The target is a DUF4325 domain-containing protein from unclassified Candidatus Bathyarchaeota: MKTESPPKILRTVPREKAFYFFTSIGNYTGVSASSLKEFLEKIGEVNVKSLEFHLYRGDFEKWINEVLEDKELAMEIRNLRDLKYSGDMLKQHLYSIVAKHYERASSTF

The starting binder is a nanobody (VHH): QLQLVESGGGLVQPGGSLRLSCAASGFPLSSYDMAWVRQPHGKGLEYIATIQADDGEAWYSDSVKGRFTISRDNAKNTLYLQMNSLKPEDTAMYYCAKTSVYSIAPDDFDYKGQGTQVTVSS

A model of the two together, with the target as the first chain:
């Protein structure tokens, strides 16, 4: 049974610190995430072009590092960026990395 | 003390070119992601171009890609927007802005200037 405050990575952030998913500059998808849990759900749902746009701009790693304050996850995502995946393979690898990290944070808490 | 001052706007014919400048004071441009945004009369703000602090990479909206070029001169602490092949749809107030890398709604900046008007008309 969990009786403690959740880790920082599991918290919900204010909407001004949420991640807003775009497919390109100015093309907002209408989708945002205010927590790691929402982020995981939304990366499974959004057009893969949004994932490519944000990954290769460095947006995901910066948001996770600066807002969620999780250097380990941010580094894993940066390493994924360096592997140069695209399309469904990018989505699958990104989802897997975030899901495993979320499950570890949720389980050990 | 932070200031961003845009200049270089004006009236131009379709197909013409303009170069906008944004002089920054109070902070080094090279340390922050910077953007050009525009606001057509009676409409909301639209991000059109960004340049990243860490690697200097530029990213563009589909509406301006291939026609506009964002750049900066760190020695002059000045951001630029070269606008070519201008269309009537480009008519707007243009602002430079200090912004975050993870994209937030256009009216959610750390800071923006007063703007410079670009009017594209026959």

Residues are numbered sequentially along each chain, not by an antibody scheme. Every structure and binding outcome here is computed rather than measured.

The site spans helices and loops, mixing hydrophobic and charged side chains. At the start, binder Trp59 lies against target Ile25, Phe53 and Arg57, while binder Thr50 and Ser61 also touch target Ile25. Binder Thr50 hydrogen-bonds to target Arg57, and binder Gln52 to that arginine's backbone. Target Lys62 forms a salt bridge with binder Asp54 and touches binder Val101. Binder Tyr102 rests on target Phe19, Trp63 and Val67.

Each round makes swaps in the parent sequence, the best binder so far.

## Round 1: position 59

What does Trp59Val do to binding?

Prediction: Predicted binding is much weaker. Tryptophan spreads its rings across target Ile25, Phe53 and Arg57, whereas the valine variant cannot be placed reliably. A small branched side chain probably covers too little of this patch.

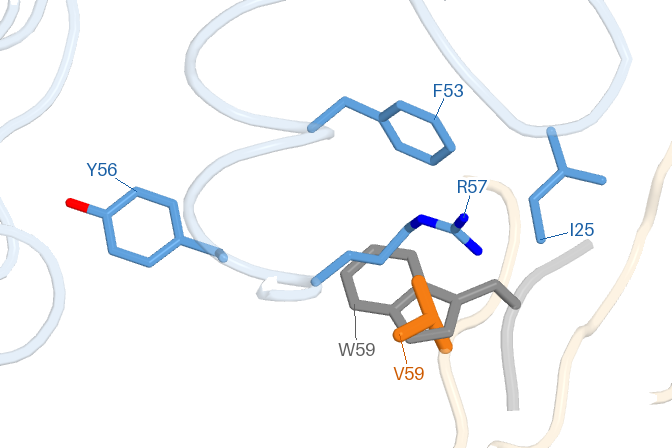
Trp59Val beside target Ile25, Phe53, Tyr56 and Arg57, with the old side chain gray, the new one orange and target residues blue. Throughout, dashed lines are the polar contacts of just the one model drawn; the discussion ignores those that don't recur across predictions.

## Round 2: position 52

How does Gln52Leu fare?

Prediction: It ranks far lower. Glutamine hydrogen-bonds to the backbone of target Arg57, which leucine's hydrocarbon side chain cannot do. Losing that bond may be why no convincing complex emerges.

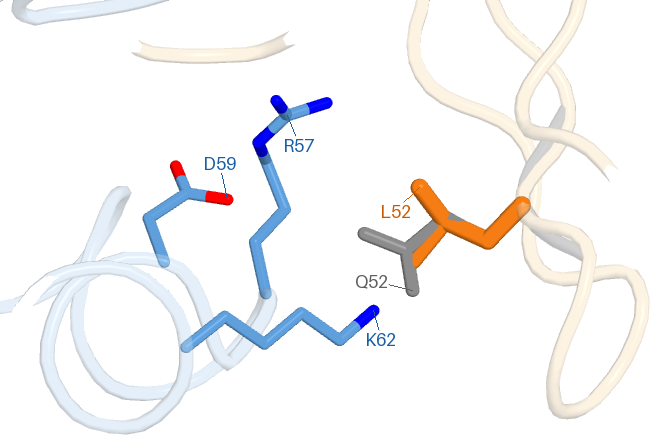
Gln52Leu, overlaid on the parent's pose, near target Arg57, Asp59 and Lys62.

## Round 3: position 102

What follows from Tyr102Val?

Prediction: Predicted binding is essentially unchanged, so the parent sequence stays. Valine touches target Lys62 in place of Phe19, Trp63 and Val67, and binder Thr50 loses contact with target Ile25. The contacts do not explain why these losses cost so little.

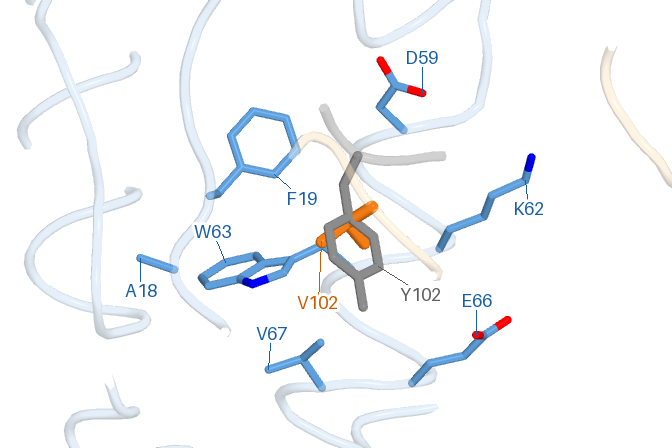
Tyr102Val among target Phe19, Lys62, Trp63 and Val67.

## Round 4: position 59

How does Trp59Ile compare with the parent?

Prediction: Predicted affinity is far lower. Without tryptophan's contacts to target Ile25, Phe53 and Arg57, the binder's position becomes uncertain. Isoleucine is strongly hydrophobic, which suggests that hydrophobicity alone cannot replace a broad, flat ring.

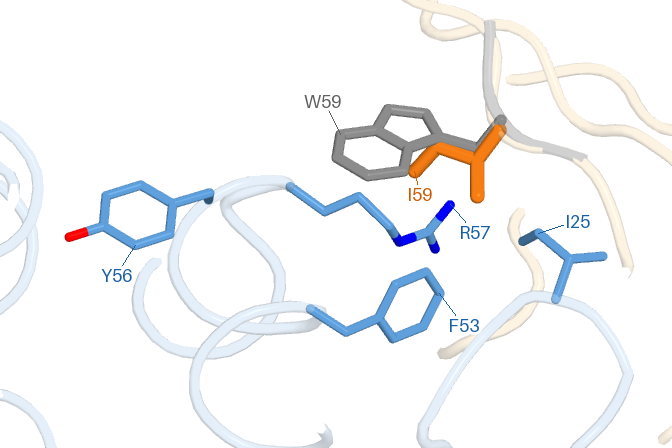
Trp59Ile, overlaid on the parent's pose, near target Ile25, Phe53 and Arg57.

## Round 5: position 108

What is the effect of Asp108Asn?

Prediction: The swap is expected to help, and it enters the parent sequence. Both side chains only graze target Glu16, but the neutral amide may relieve repulsion between two acids. Elsewhere, binder Ile104 gains a hydrophobic contact with target Phe22, which may also contribute.

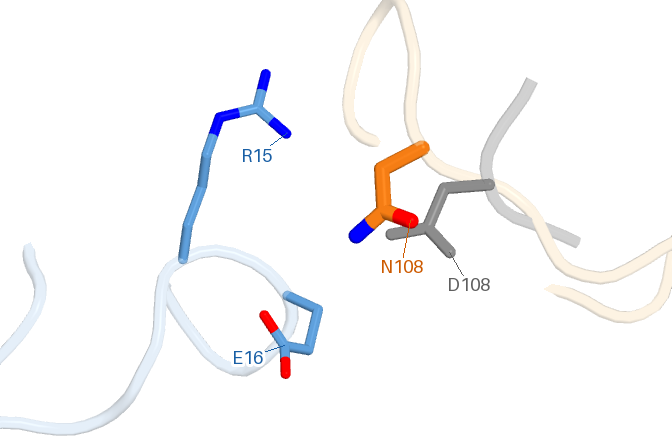
Asp108Asn near target Arg15 and Glu16.

## Round 6: position 28

Does Pro28Thr change the ranking?

Prediction: It ranks about level and is not kept. Neither residue makes lasting contact with the target, so the interface probably has little to gain or lose.

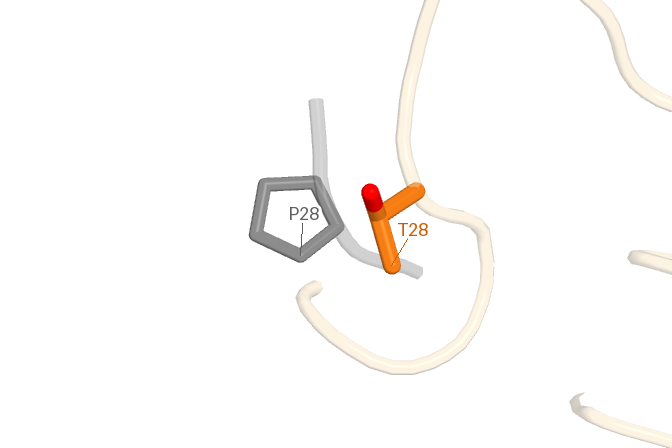
Pro28Thr, with no target residue near enough to draw.

## Round 7: position 101

What happens with Val101Asp?

Prediction: Predicted affinity is about the same, and valine stays. Its contact with target Lys62 gives way to a negative charge near target Glu66. Binder Ile104 meanwhile gains contact with target Phe53, perhaps offsetting the repulsion.

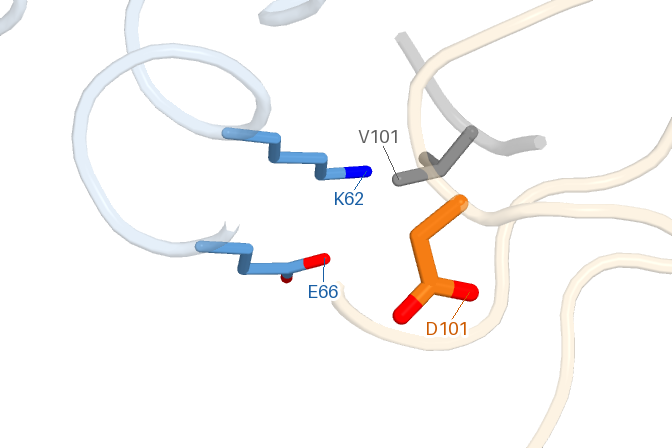
Val101Asp beside target Lys62 and Glu66.

## Round 8: position 108

Where does Asn108Arg rank?

Prediction: It ranks alongside the parent, which keeps asparagine. Arginine also just brushes target Glu16, forming no salt bridge despite the opposite charge. Binder Ile104 loses its contact with target Phe22 at no evident cost, so that contact alone is unlikely to explain round 5.

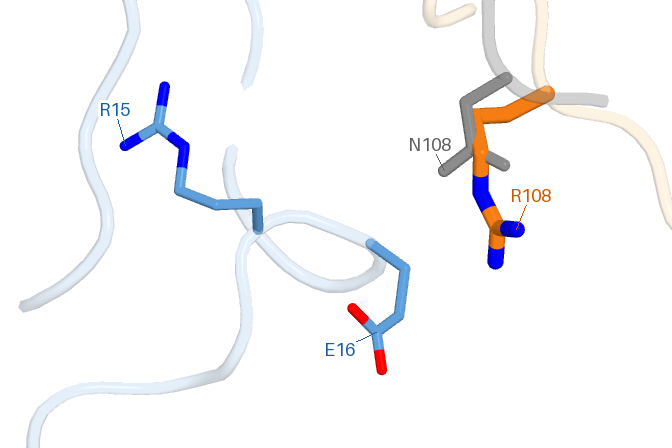
Asn108Arg near target Arg15 and Glu16.

## Round 9: position 106

How does Pro106Gly affect binding?

Prediction: Predicted binding is sharply reduced. Proline has no persistent target contact, yet the glycine variant finds no dependable binding position, so contacts do not explain the loss. Proline restricts the backbone and may hold the loop carrying binder Tyr102 and Ile104 in shape.

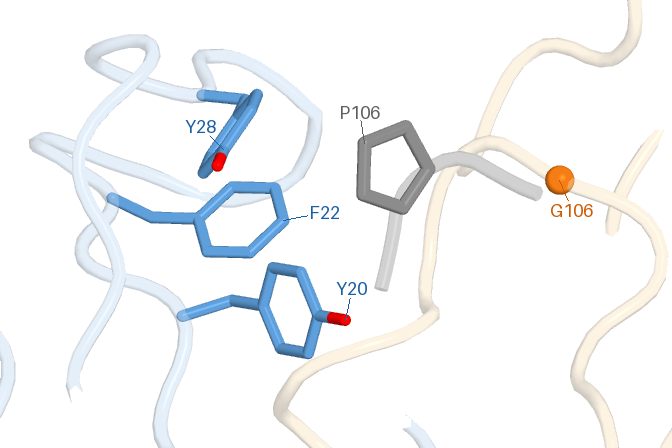
Pro106Gly, overlaid on the parent's pose, near target Tyr20, Phe22 and Tyr28.

## Round 10: positions 106 and 108

What do Pro106Phe and Asn108Arg do together?

Prediction: The pair is expected to hurt. Phenylalanine adds a contact with target Tyr20, while binder residue 108, formerly grazing target Glu16, now puts a positive charge near target Arg15. Asn108Arg alone makes little difference, which points toward the loss of proline, though repulsion may contribute in this combination.

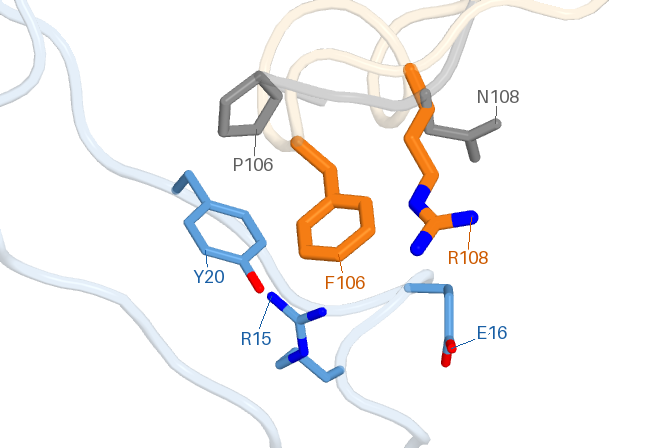
Pro106Phe and Asn108Arg near target Arg15, Glu16 and Tyr20, with the parent overlaid on the new pose.

## Round 11: positions 59 and 102

How does Trp59Gln with Tyr102Met fare?

Prediction: Predicted affinity is lower. Glutamine keeps contact with target Ile25 and Arg57 and hydrogen-bonds to the latter, but misses Phe53. In this parent, binder Tyr102 touches target Lys62, Trp63, Glu66 and Val67, with a hydrogen bond to Glu66; methionine instead meets target Phe19, Phe22, His54 and Asp59. Binder Ile104 also leaves target Phe22. Neither swap can be blamed alone.

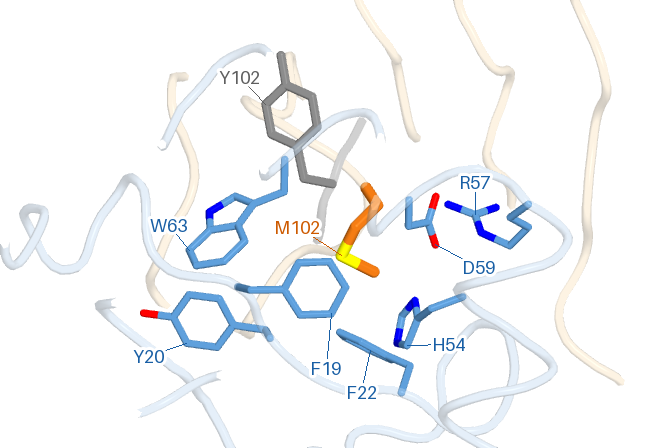
Tyr102Met among target Phe19, Phe22, His54, Asp59 and Trp63.

## Round 12: position 59

What comes of Trp59Leu?

Prediction: The variant ranks far lower. The parent's fit against target Ile25, Phe53 and Arg57 gives way to an uncertain arrangement. Like valine and isoleucine, leucine offers neither an aromatic face nor a polar group for the arginine, which may explain their shared result.

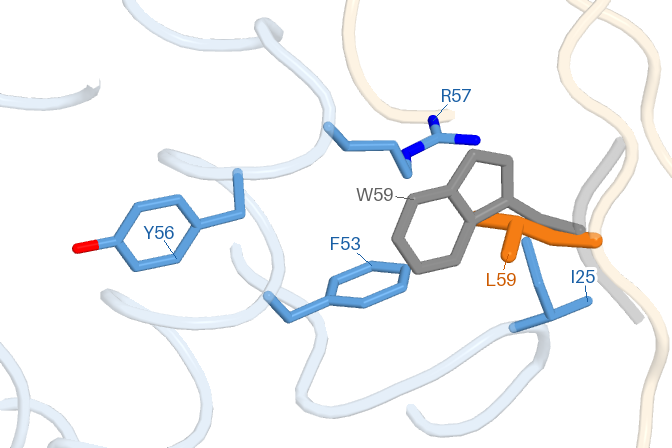
Trp59Leu beside target Ile25, Phe53 and Arg57.

## Round 13: position 54

Does Asp54Tyr alter binding?

Prediction: Predicted binding is weaker. Aspartate forms a salt bridge with target Lys62, while tyrosine makes no stable contact. The negative charge appears more useful here than added bulk.

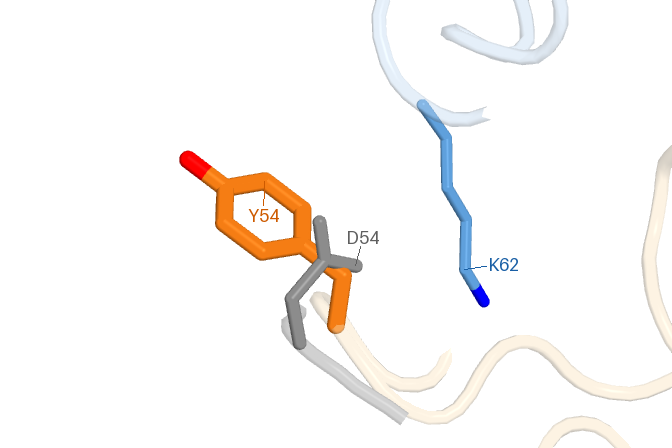
Asp54Tyr beside target Lys62.

## Round 14: position 106

Where does Pro106Ser rank?

Prediction: It ranks much lower, with no trustworthy placement on the target. Again, proline has no regular contact to lose. Serine, like glycine, allows more backbone freedom, consistent with proline shaping the loop.

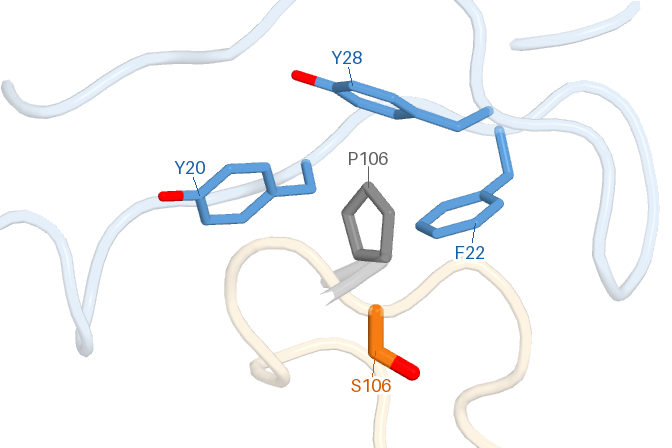
Pro106Ser near target Tyr20, Phe22 and Tyr28.

## Round 15: positions 100 and 101

What is the joint effect of Ser100Lys and Val101Ser?

Prediction: Predicted binding is improved, and both swaps join the parent sequence. Binder Ser100 has no consistent partner, whereas lysine just reaches target Glu16 and may add a weak attraction. At binder position 101, contact with target Lys62 is exchanged for a hydrogen bond to target Glu66, a natural partner for a hydroxyl. Either swap, or both, could supply the gain.

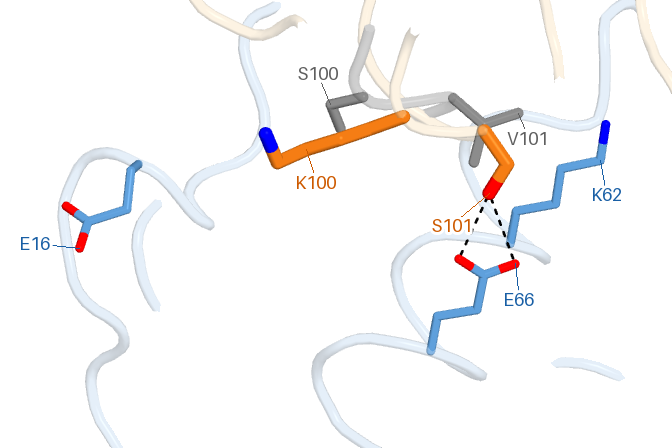
Ser100Lys and Val101Ser with target Glu16, Lys62 and Glu66.

## Round 16: position 59

How does Trp59Asp fare?

Prediction: Predicted binding is reduced. Tryptophan in this parent touches target Ile25, Phe53, Tyr56 and Arg57. Aspartate retains target Ile25 and Arg57 and forms a salt bridge with the latter, but loses both aromatic partners. The charge pair seems to compensate only in part.

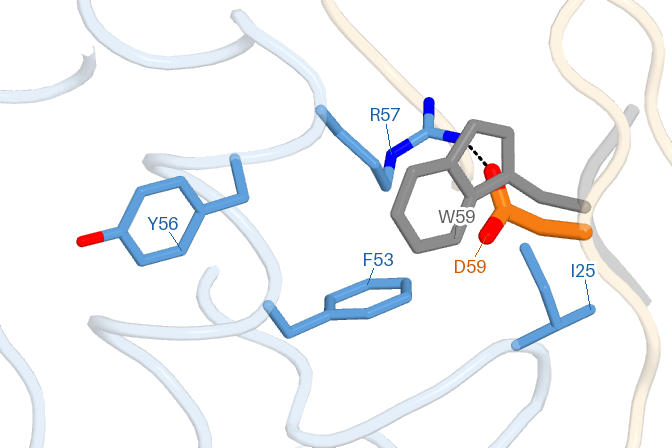
Trp59Asp beside target Ile25, Phe53, Tyr56 and Arg57.

## Round 17: positions 50 and 101

What happens when Thr50Tyr accompanies Ser101Gly?

Prediction: The pair is expected to hurt greatly. The parent's side chains hydrogen-bond to target Arg57 and Glu66, respectively, and the variant has no well-defined binding position. Tyrosine may crowd the interface and glycine removes a hydroxyl, but their effects cannot be separated.

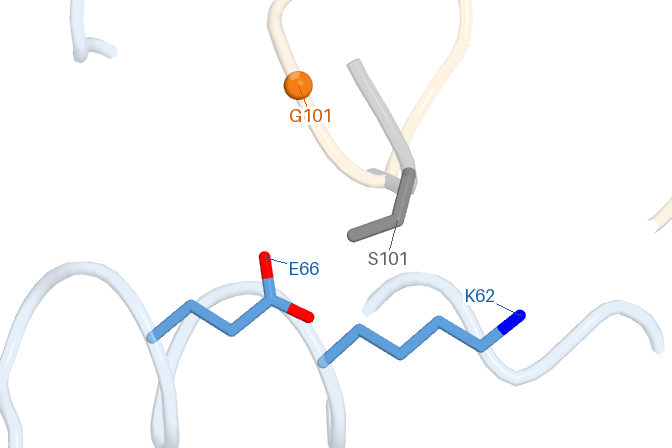
Ser101Gly, overlaid on the parent's pose, near target Lys62 and Glu66.

## Round 18: positions 104 and 106

How do Ile104Ala and Pro106Gly act together?

Prediction: Predicted affinity is much lower. Isoleucine nestles against target Phe22, Ile25 and Phe53, and proline now skims Phe22; the variant cannot be positioned with confidence. Alanine offers less hydrophobic surface, but Pro106Gly alone causes a large predicted loss in an earlier parent, so alanine's share is unknown.

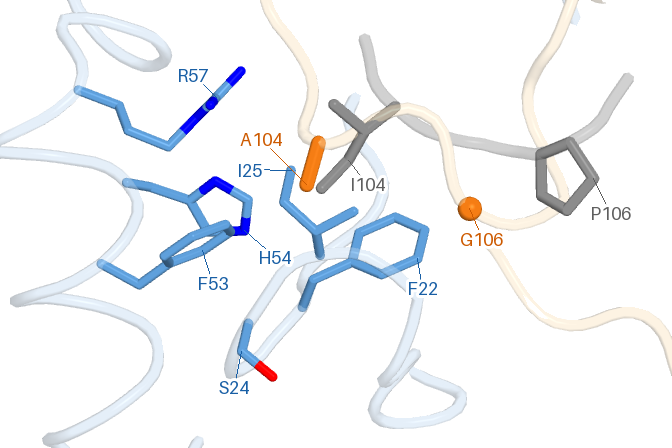
Ile104Ala and Pro106Gly near target Phe22, Ile25 and Phe53.

## Round 19: position 57

What does Glu57Arg do?

Prediction: Predicted binding is stronger, and the swap is kept. Binder Glu57 has no lasting target contact, while arginine hydrogen-bonds to the backbone of target Tyr56. Its length and hydrogen-bond donors plausibly suit a backbone carbonyl. Binder Tyr102 also gains contact with target Asp59, while binder Trp59 loses contact with target Tyr56.

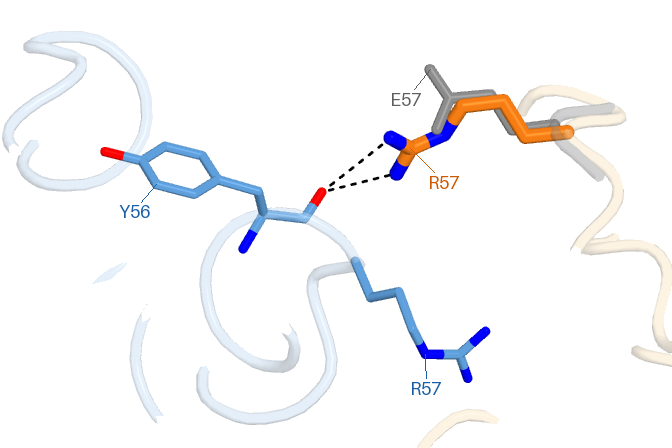
Binder Glu57Arg beside target Tyr56 and Arg57.

## What this target wants

The best design overall carries Glu57Arg, Ser100Lys, Val101Ser and Asp108Asn, ranks far higher than the start, and has a confidently predicted interface: QLQLVESGGGLVQPGGSLRLSCAASGFPLSSYDMAWVRQPHGKGLEYIATIQADDGRAWYSDSVKGRFTISRDNAKNTLYLQMNSLKPEDTAMYYCAKTKSYSIAPDNFDYKGQGTQVTVSS

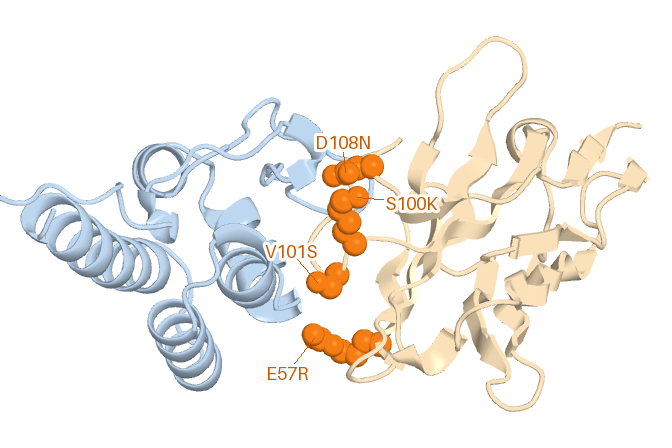
The final complex, with the target pale blue, the binder pale orange and side chains that differ from the start as orange spheres.

The predictions favor tryptophan at binder position 59, covering target Ile25, Phe53 and Arg57. Binder Ser61, Ile104 and Ala105 extend the packing, between them reaching target Tyr20, Phe22, Ile25 and Phe53, although none is tested alone. Binder Tyr102 touches target Asp59, Lys62, Trp63 and Val67, yet valine is tolerated there in the starting design.

Around this core, the predictions favor matched polar groups: binder Gln52 and Arg57 for the backbones of target Arg57 and Tyr56, respectively, and an acid at binder position 54 for target Lys62. They also favor binder Lys100 and Ser101 as a pair, and asparagine over aspartate at binder position 108, near target Glu16.

The predictions argue against smaller side chains at binder position 59, especially aliphatic ones, and against trading the polar contacts at 52 and 54 for hydrophobic bulk. They also favor keeping binder Pro106, which hardly meets the target but may support the loop that does.